# Reading a nanobody's interface with a TGS domain-containing protein

The starting design is a 119-residue nanobody that sits against the loops and strands of a TGS domain-containing protein.

Target sequence: MRQSIFHFLDIIRTYSKVPGKKPEFNNPFALKKGTTVSEMARAVHKDFVEKFKYARVWRKDSLYQGQSVNRDFVLEDGDVVELHI

Starting nanobody: QVQLVESGGGLVQAGGSLRLSCAASGSILSIMSGGWYRQAPGKQRELVAAISSSGRTDYADSVKGRFTISRDNAKNTVYLQMNSLKPGDTAVYYCNLALKTEYDIGNYWGQGTQVTVSS

Predicted starting complex, target first:
């Protein structure tokens, strides 16, 4: 149990969202801490890394929700990411 | 469908107070964040105040100490208490709420309410 918890300290869970539809909370992406939006886009679909133009991010307890972010934006645990192609 | 209803604007003398309200209607689960923005003629829309889900706040320097943002989650409403108003506070004020619903997470803008501060 405790060793599994230490392993999860390096892993974040993020969720994809299609514009106009609810977030995919039942389909989390398990990503390494420090993963960027562009790296998550590859996990969603390999073609999205080249096709997406920007993302919107909703983050737990952020003052500013749904902001447009670029490819290099670093994700955090619980982020909901909407890719715009 | 979600709609925002802004109220509380109007004409007030310098030194006076107004309280703006922004109420979300529809199937709302929670307000993830709330914010008030303002736009004076010929200027860009600017942030006035923001509040997070846990109640953390941020303010534009020009309003610190005079304006207070707050929220009432039971009413799905965010407020802006504006005290010691100055003519420079004259603008259209817009609320923006990031809302979690049963069907989506999204940002919603109010239609704006005019605040006019006479000298």
């Amino acid at each position: 149990m405790r060793q599994s918890i230490f392993h999860f300290l390096d892993i974040i869970r993020t969720y994809s969202k299609v514009p106009g539809k609810k977030p995919e909370f039942n389909n989390p992406f398990a990503l390494k801490k420090g993963t960027t939006v562009s790296e998550m886009a590859r996990a969603v679909h390999k073609d999205f890394v080249e096709k997406f133009k920007y993302a919107r991010v909703w983050r737990k307890d952020s003052l500013y929700q749904g902001q447009s972010v670029n490819r290099d934006f670093v994700l955090e645990d619980g982020d909901v990411v909407e890719l715009h192609i | 469908q979600v709609q925002l209803v802004e109220s509380g604007g109007g004409l007030v003398q310098a030194g006076g107070s107004l309280r703006l309200s922004c109420a979300a209607s529809g199937s709302i689960l929670s307000i993830m964040s709330g914010g008030w923005y303002r736009q004076a003629p010929g200027k860009q829309r600017e942030l006035v105040a923001a509040i997070s889900s846990s109640g953390r706040t941020d303010y534009a320097d020009s309003v610190k100490g005079r304006f207070t943002i707050s929220r009432d989650n039971a009413k799905n409403t965010v407020y802006l208490q504006m005290n010691s108003l100055k003519p420079g506070d004259t603008a259209v004020y817009y609320c923006n709420l990031a809302l979690k619903t049963e069907y989506d997470i999204g940002n919603y803008w109010g239609q704006g309410t005019q605040v006019t501060v006479s000298s």

All structures and binding effects here are predictions from modelled interfaces, not measurements. Numbering runs sequentially along each chain rather than following an antibody scheme, and residues belong to the binder unless marked as the target's.

Of the nanobody's three binding loops, CDR2 gathers around target Asp61, Leu63 and Tyr64, while CDR1 rests on target Trp58 and Gln65. CDR3 stretches from those two residues to the target segment between Lys17 and Phe25. Each mutant is made from the running best, initially the starting design, and compared with it.

## CDR2 and the tip of CDR3

Ser52 hydrogen-bonds to target Asp61 and lies against it and target Leu63, while Tyr103 pairs its backbone with that of target Lys22. Should p.Ser52Phe/p.Tyr103Thr be considered a gain-of-binding mutant?

Result: No, it is predicted to lose binding. Phe52 touches target Asp61, Ser62 and Leu63 but cannot supply the hydroxyl's hydrogen bond, and Thr103 finds no steady partner. The pose shifts, pulling Met32 and Leu47 off the target. Either change could be responsible.

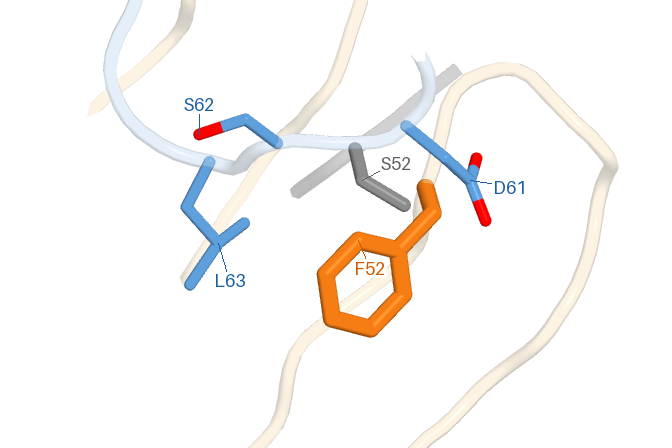
Position 52 in p.Ser52Phe beside target Asp61, Ser62 and Leu63, with the old side chain gray, the new one orange and target residues blue. Each close-up shows one of several predicted models, with close polar atoms joined by dashes; a bond that most other predictions lack is treated as absent in the text.

Ser54 hydrogen-bonds to target Asp61 through both backbone and side chain. Is p.Ser54His likely to harm binding?

Result: Yes, the prediction is that it does. His54 keeps both bonds and adds packing, but neighbouring Ser53 loses its backbone bond to target Asp61. The ring may disturb a turn that fits closely around the carboxylate.

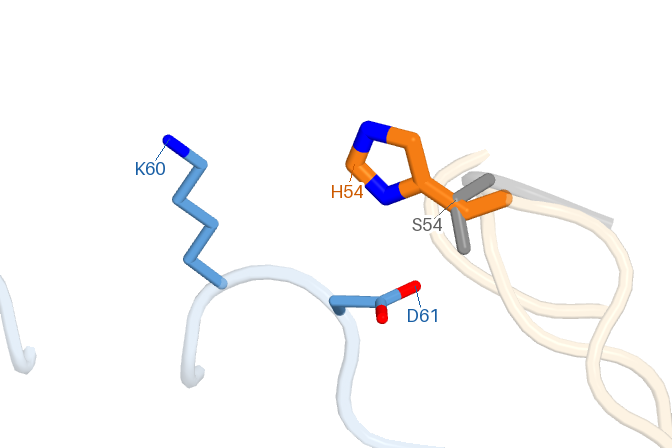
The p.Ser54His change with target Lys60 and Asp61.

Ala50 lies against target Tyr64, close to where Ser52 holds target Asp61. How is binding affected by p.Ala50Leu/p.Ser52Thr?

Result: Negatively, in the model. Thr52 preserves serine's contacts and Leu50 adds target Leu63, but framework residue Leu47 leaves target Tyr64. Crowding is plausible, though neither change can be blamed individually.

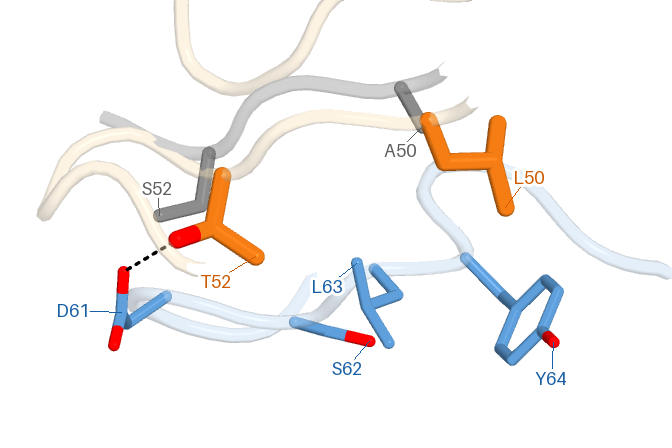
The p.Ala50Leu/p.Ser52Thr changes with target Asp61, Ser62, Leu63 and Tyr64.

Ile51 only grazes target Leu63. Would p.Ile51Phe make this binder worse or better?

Result: Worse, as computed. Phe51 is just as marginal a contact, and Asn107, over in CDR3, loses its hydrogen bond to target Trp58. The effect may travel through the nanobody's own packing.

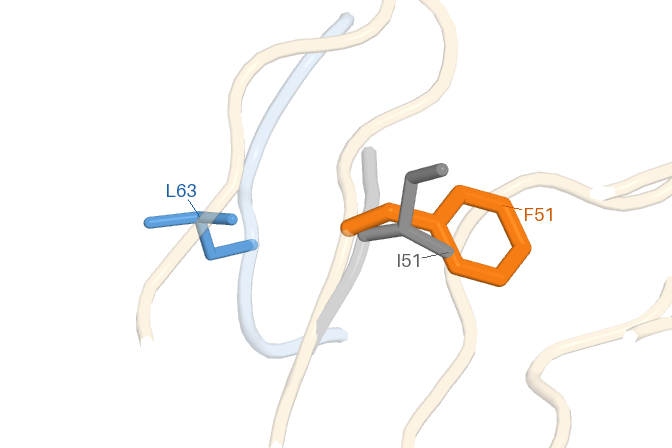
The p.Ile51Phe change with target Leu63.

Asp104 forms a salt bridge with target Lys17, far from Ser54's bonds to target Asp61. How does binding shift, if at all, with p.Ser54His/p.Asp104Trp?

Result: Predicted binding shifts sharply downward. His54 again costs Ser53 its backbone bond. Trp104 trades the salt bridge for packing on target Gly20 and Lys21, and Tyr103 loses its backbone pairing. Since His54 alone does less damage, the tryptophan probably adds to the loss.

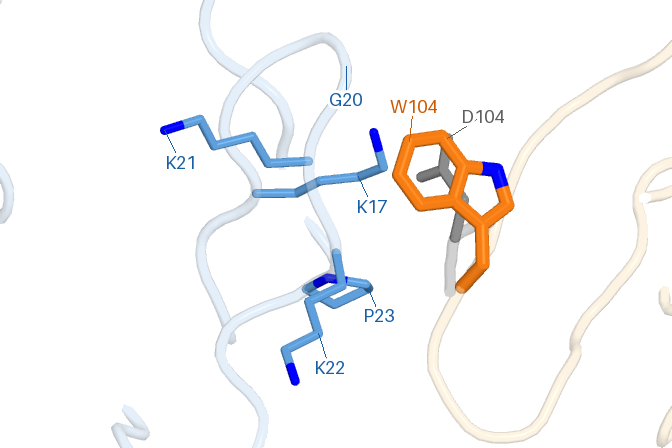
The p.Asp104Trp change with target Lys17 and Gly20 through Pro23.

With Asp104 still bridging to target Lys17, does p.Asp104Leu alone favour or disfavour binding?

Result: It disfavours binding in the prediction. Leu104 rests on target Lys21, and both the salt bridge and Tyr103's backbone pairing disappear. This lysine-rich loop seems to suit a small acid better than a hydrophobic side chain.

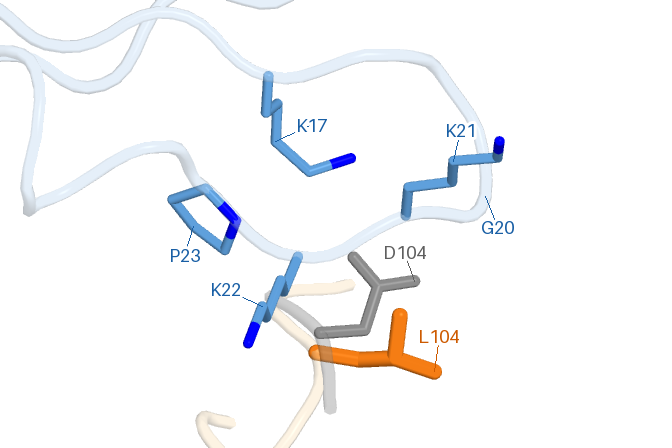
The p.Asp104Leu change with target Lys17 and Gly20 through Pro23.

## Around target Gln65 and the Asp61 loop

Ala98 touches target Gln65, and Ile105 sits against target Pro23 and Trp58. Is p.Ala98Val/p.Ile105Pro a gain-of-binding mutant?

Result: No, it is expected to lose binding. Val98 keeps its partner, while Pro105 contacts target Lys17 and Trp58. Tyr103's backbone pairing goes, as do Asn107's bonds to target Trp58 and Gln65, and Asp104 approaches the like-charged target Glu82. Proline's rigidity, valine's bulk or both may reshape CDR3.

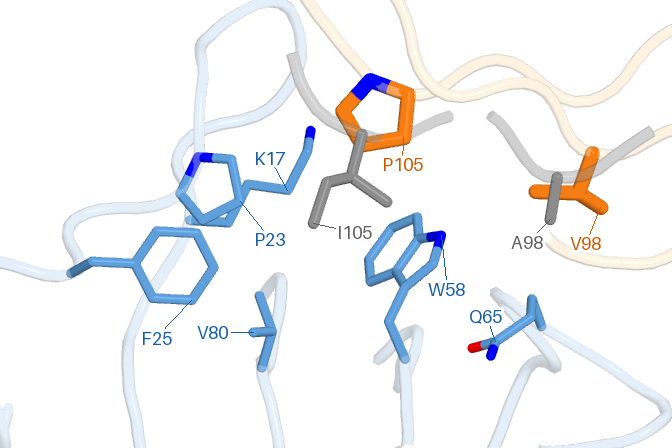
The p.Ala98Val/p.Ile105Pro changes with target Lys17, Pro23, Trp58 and Gln65.

Ser52 bonds to target Asp61, and Tyr103 to the backbone of target Lys22. Is p.Ser52Thr/p.Tyr103Ser likely to be harmful?

Result: Yes, modelled binding falls. Thr52 retains its bond, but Ser103 merely brushes target Lys22 and Pro23, and Ala50 leaves target Tyr64. Both replacements for Tyr103 lose the backbone pairing, so its ring may steady the loop, although neither is tested alone.

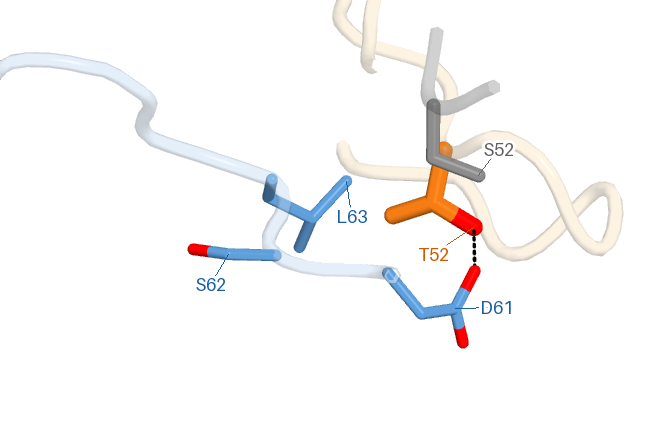
The p.Ser52Thr change with target Asp61, Ser62 and Leu63.

Ala98 presents just a methyl group to target Gln65. What does p.Ala98His do to binding?

Result: It lowers predicted binding greatly. His98 still touches target Gln65, but Asn107 loses its bonds to that residue's backbone and to target Trp58. The mutant carrying Val98 loses the same bonds, suggesting little spare room here.

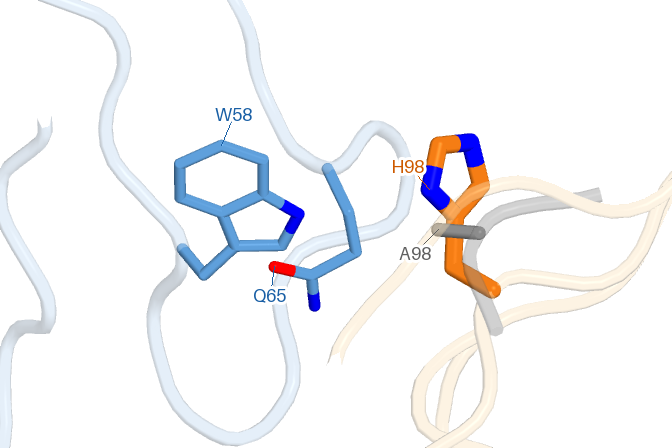
The p.Ala98His change with target Trp58 and Gln65.

Ser52 offers its short hydroxyl to target Asp61. Would p.Ser52Asn make the binder worse or better?

Result: Worse, by prediction. Asn52 bonds to the backbone of target Asp61 instead, while Ser53 loses its backbone bond and Ser54 both its bonds to that residue. Polarity alone seems insufficient, because the network probably depends on side-chain length and shape.

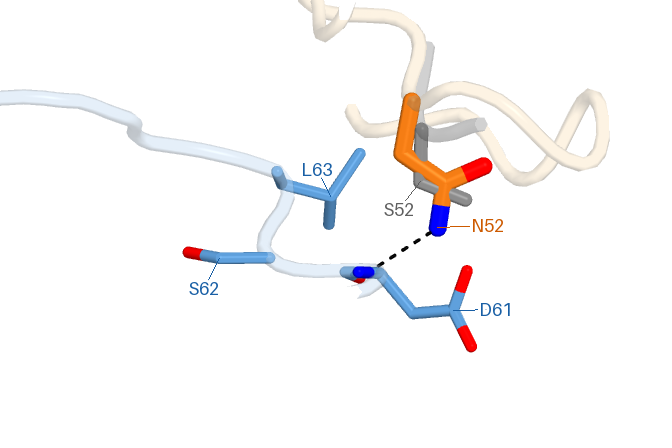
The p.Ser52Asn change with target Asp61, Ser62 and Leu63.

Ser33, in CDR1, lightly brushes target Ser62, Leu63 and Gln65. Which way, if any, does binding shift with p.Ser33Tyr?

Result: Steeply downward in the computation. The complex has no reliable modelled arrangement, so no new contacts can be described. One possibility is that tyrosine does not fit: light contact need not mean free space.

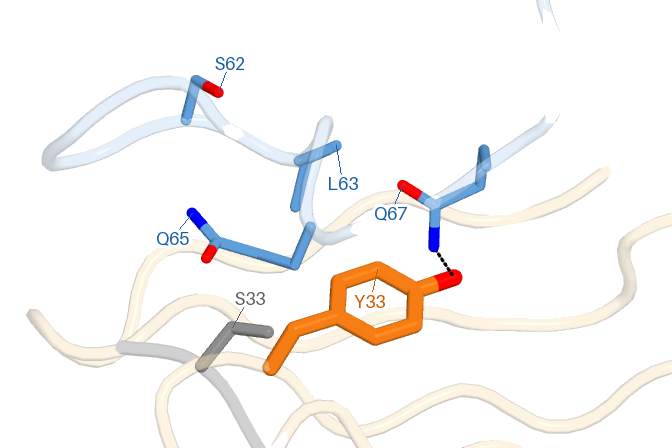
The p.Ser33Tyr change with target Ser62, Leu63, Gln65 and Gln67.

Ala50 rests on the ring of target Tyr64. Does p.Ala50Ile favour or disfavour binding?

Result: It is predicted to do neither. Ile50 adds contact with target Leu63 while Leu47 loses target Tyr64, so the two effects may cancel. The starting design remains the running best.

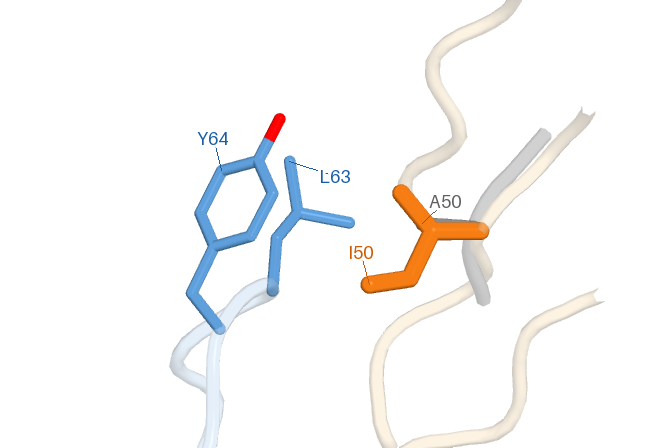
The p.Ala50Ile change with target Leu63 and Tyr64.

## CDR3 near target Pro23 and Trp58

Ile105 contacts target Pro23 and Trp58, while Asn107 hydrogen-bonds to target Arg56, Trp58 and the backbone of target Gln65. Does p.Ile105Leu/p.Asn107Leu count as a gain-of-binding mutant?

Result: Yes, it is predicted to gain binding and becomes the running best. Leu105 keeps both partners and adds target Lys17, while Leu107 gives up the hydrogen bonds and lies against target Gly66. Ser33 and Asp104 gain bonds to the backbones of target Gln65 and Lys21, respectively. A better nonpolar fit may outweigh the lost bonds, but the credit cannot be divided between the leucines.

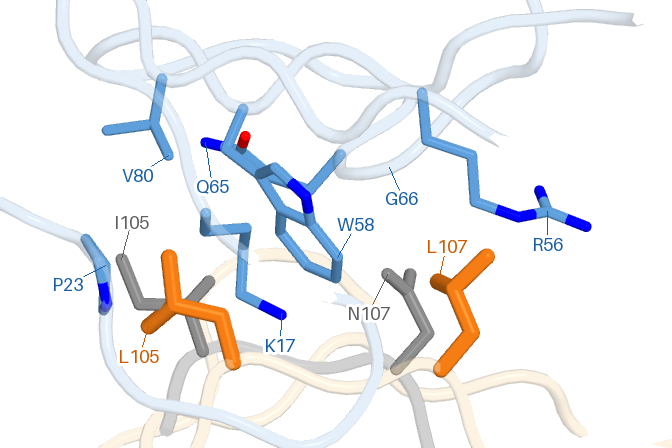
The p.Ile105Leu/p.Asn107Leu changes with target Lys17, Pro23, Arg56, Trp58, Gln65 and Gly66.

Lys100 touches target Phe25 in the starting design but has no steady partner in the running best. Is p.Lys100Met likely to harm binding?

Result: No, it is predicted to help, and it is carried forward. Met100 settles on target Pro23, and Leu105 gains a backbone bond to target Lys17. The gain comes despite several lost contacts, including Asp104's salt bridge. An uncharged, flexible chain probably suits this nonpolar patch, with its neighbouring lysines, better than another positive charge.

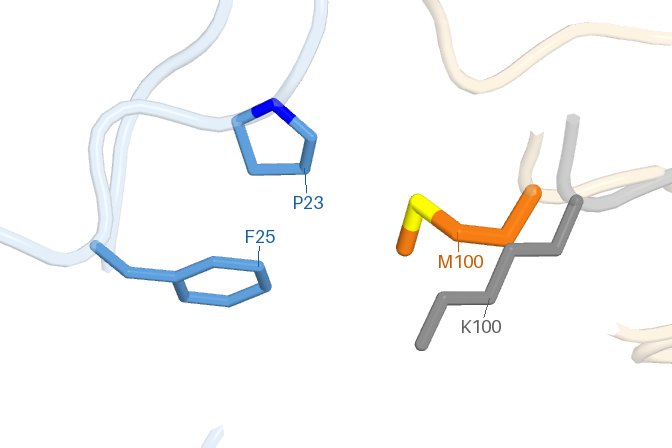
The p.Lys100Met change with target Pro23 and Phe25.

Glu102 scarcely reaches target Lys22. How does p.Glu102Asp affect binding?

Result: Hardly at all in the model, so Glu102 stays. Asp102 is equally peripheral, which may explain the tolerance, and a new backbone bond between Leu105 and target Lys21 brings no clear benefit.

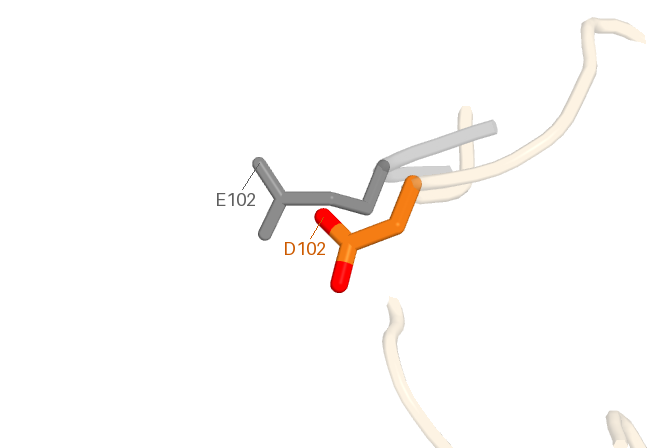
A close-up of the p.Glu102Asp change, with no target residue near enough to be drawn.

## Near target Leu63 and Arg56

Thr57 makes only glancing contact with target Leu63. Would p.Thr57Ile make the binder worse or better?

Result: Neither, as predicted, and the running best is unchanged. Ile57 also remains at the margin, and Ala50 loses a contact with target Leu63. Extra hydrophobicity presumably offers little where it cannot be buried.

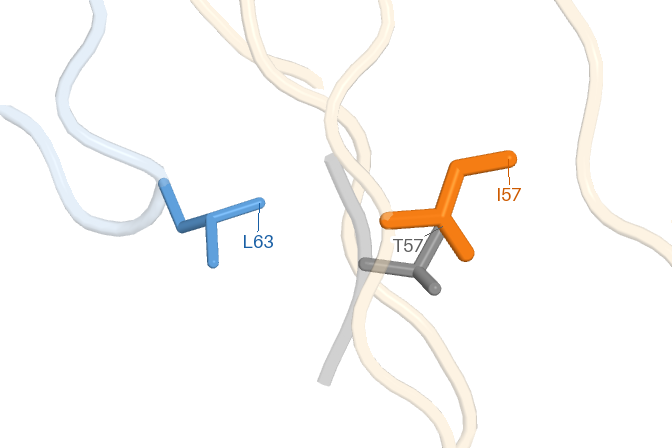
The p.Thr57Ile change with target Leu63.

Gly106, with no side chain, just skims target Trp58. How does binding shift, if at all, with p.Gly106Asp?

Result: It is computed to shift upward, making this the running best. Asp106 forms a salt bridge with target Arg56, an earlier partner of Asn107. That charge pairing likely outweighs the packing lost between Ser33 and target Gln65 and between Leu107 and target Gly66.

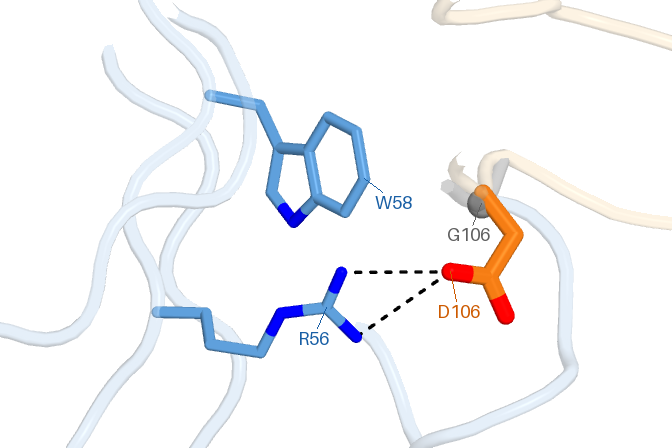
The p.Gly106Asp change with target Arg56 and Trp58.

Ile51 still grazes target Leu63, and Leu107 now rests on target Trp58. Does p.Ile51Trp/p.Leu107Met favour or disfavour binding?

Result: The model says it disfavours binding, and the running best stands. Met107 keeps target Trp58 and adds target Gln65, while Trp51 remains marginal. These contacts do not explain the decline. The earlier Phe51 outcome casts suspicion on the aromatic ring without clearing methionine.

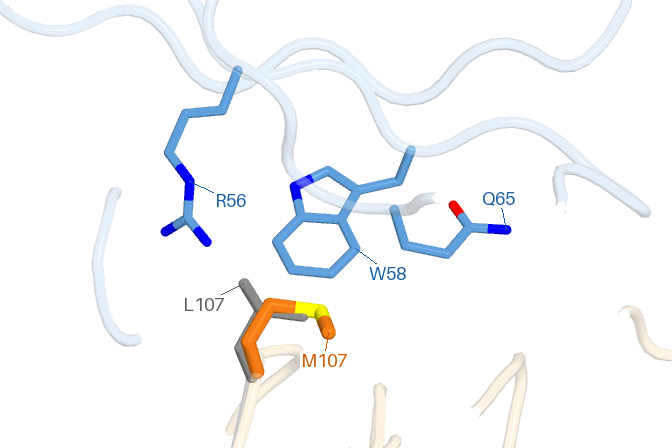
The p.Leu107Met change with target Arg56, Trp58 and Gln65.

Ala50 continues to lie against target Tyr64. Should p.Ala50Asn be considered a gain-of-binding mutant?

Result: No, predicted binding is about the same, so Ala50 stays. Asn50 keeps target Tyr64 and adds a hydrogen bond to the backbone of target Leu63. That bond may only repay the cost of taking an amide out of water.

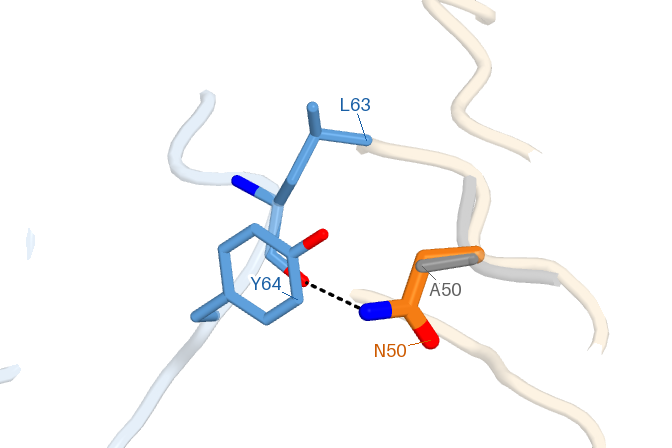
The p.Ala50Asn change with target Leu63 and Tyr64.

## What the target wants from a binder

The best design overall carries p.Lys100Met/p.Ile105Leu/p.Gly106Asp/p.Asn107Leu, all in CDR3. It is predicted to bind far better than the starting design, with a confidently modelled interface.

Final nanobody: QVQLVESGGGLVQAGGSLRLSCAASGSILSIMSGGWYRQAPGKQRELVAAISSSGRTDYADSVKGRFTISRDNAKNTVYLQMNSLKPGDTAVYYCNLALMTEYDLDLYWGQGTQVTVSS

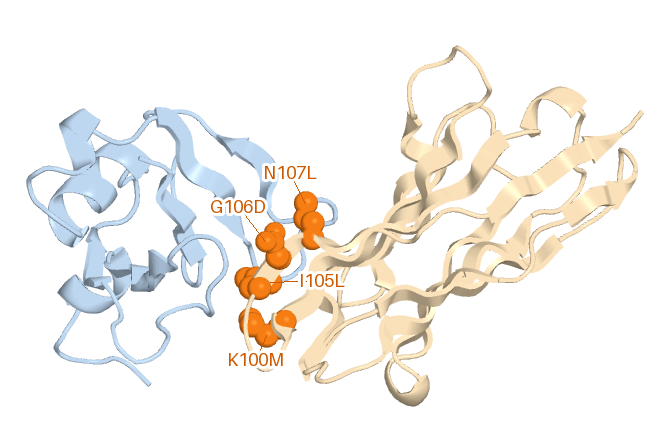
The whole final complex, with the target pale blue, the binder pale orange and the side chains that differ from the start as orange spheres.

Around target Asp61, the predictions favour keeping the small hydroxyls of Ser52, Ser53 and Ser54, with the binder's Arg56 supplying a salt bridge. Leu47, Ala50 and Asp58 hold target Tyr64, and position 50 tolerates isoleucine or asparagine without benefit. Met32 and Ala98 cover target Gln65.

In CDR3, they favour flexible nonpolar side chains: Met100 on target Pro23 and Phe25, Leu105 across target Lys17, Pro23 and Trp58, and Leu107 on target Trp58. An acid at 106 complements target Arg56. Aspartate at 104 fares better than the hydrophobic replacements tried, although its salt bridge is absent from the final model.

The predictions argue against bulky rings at 33, 51, 54 and 98, and against asparagine at 52. Proline at 105 and smaller residues at 103 also deserve caution, though each appears only alongside another change. An added contact is not enough by itself, especially when it costs a neighbour its hold on the target.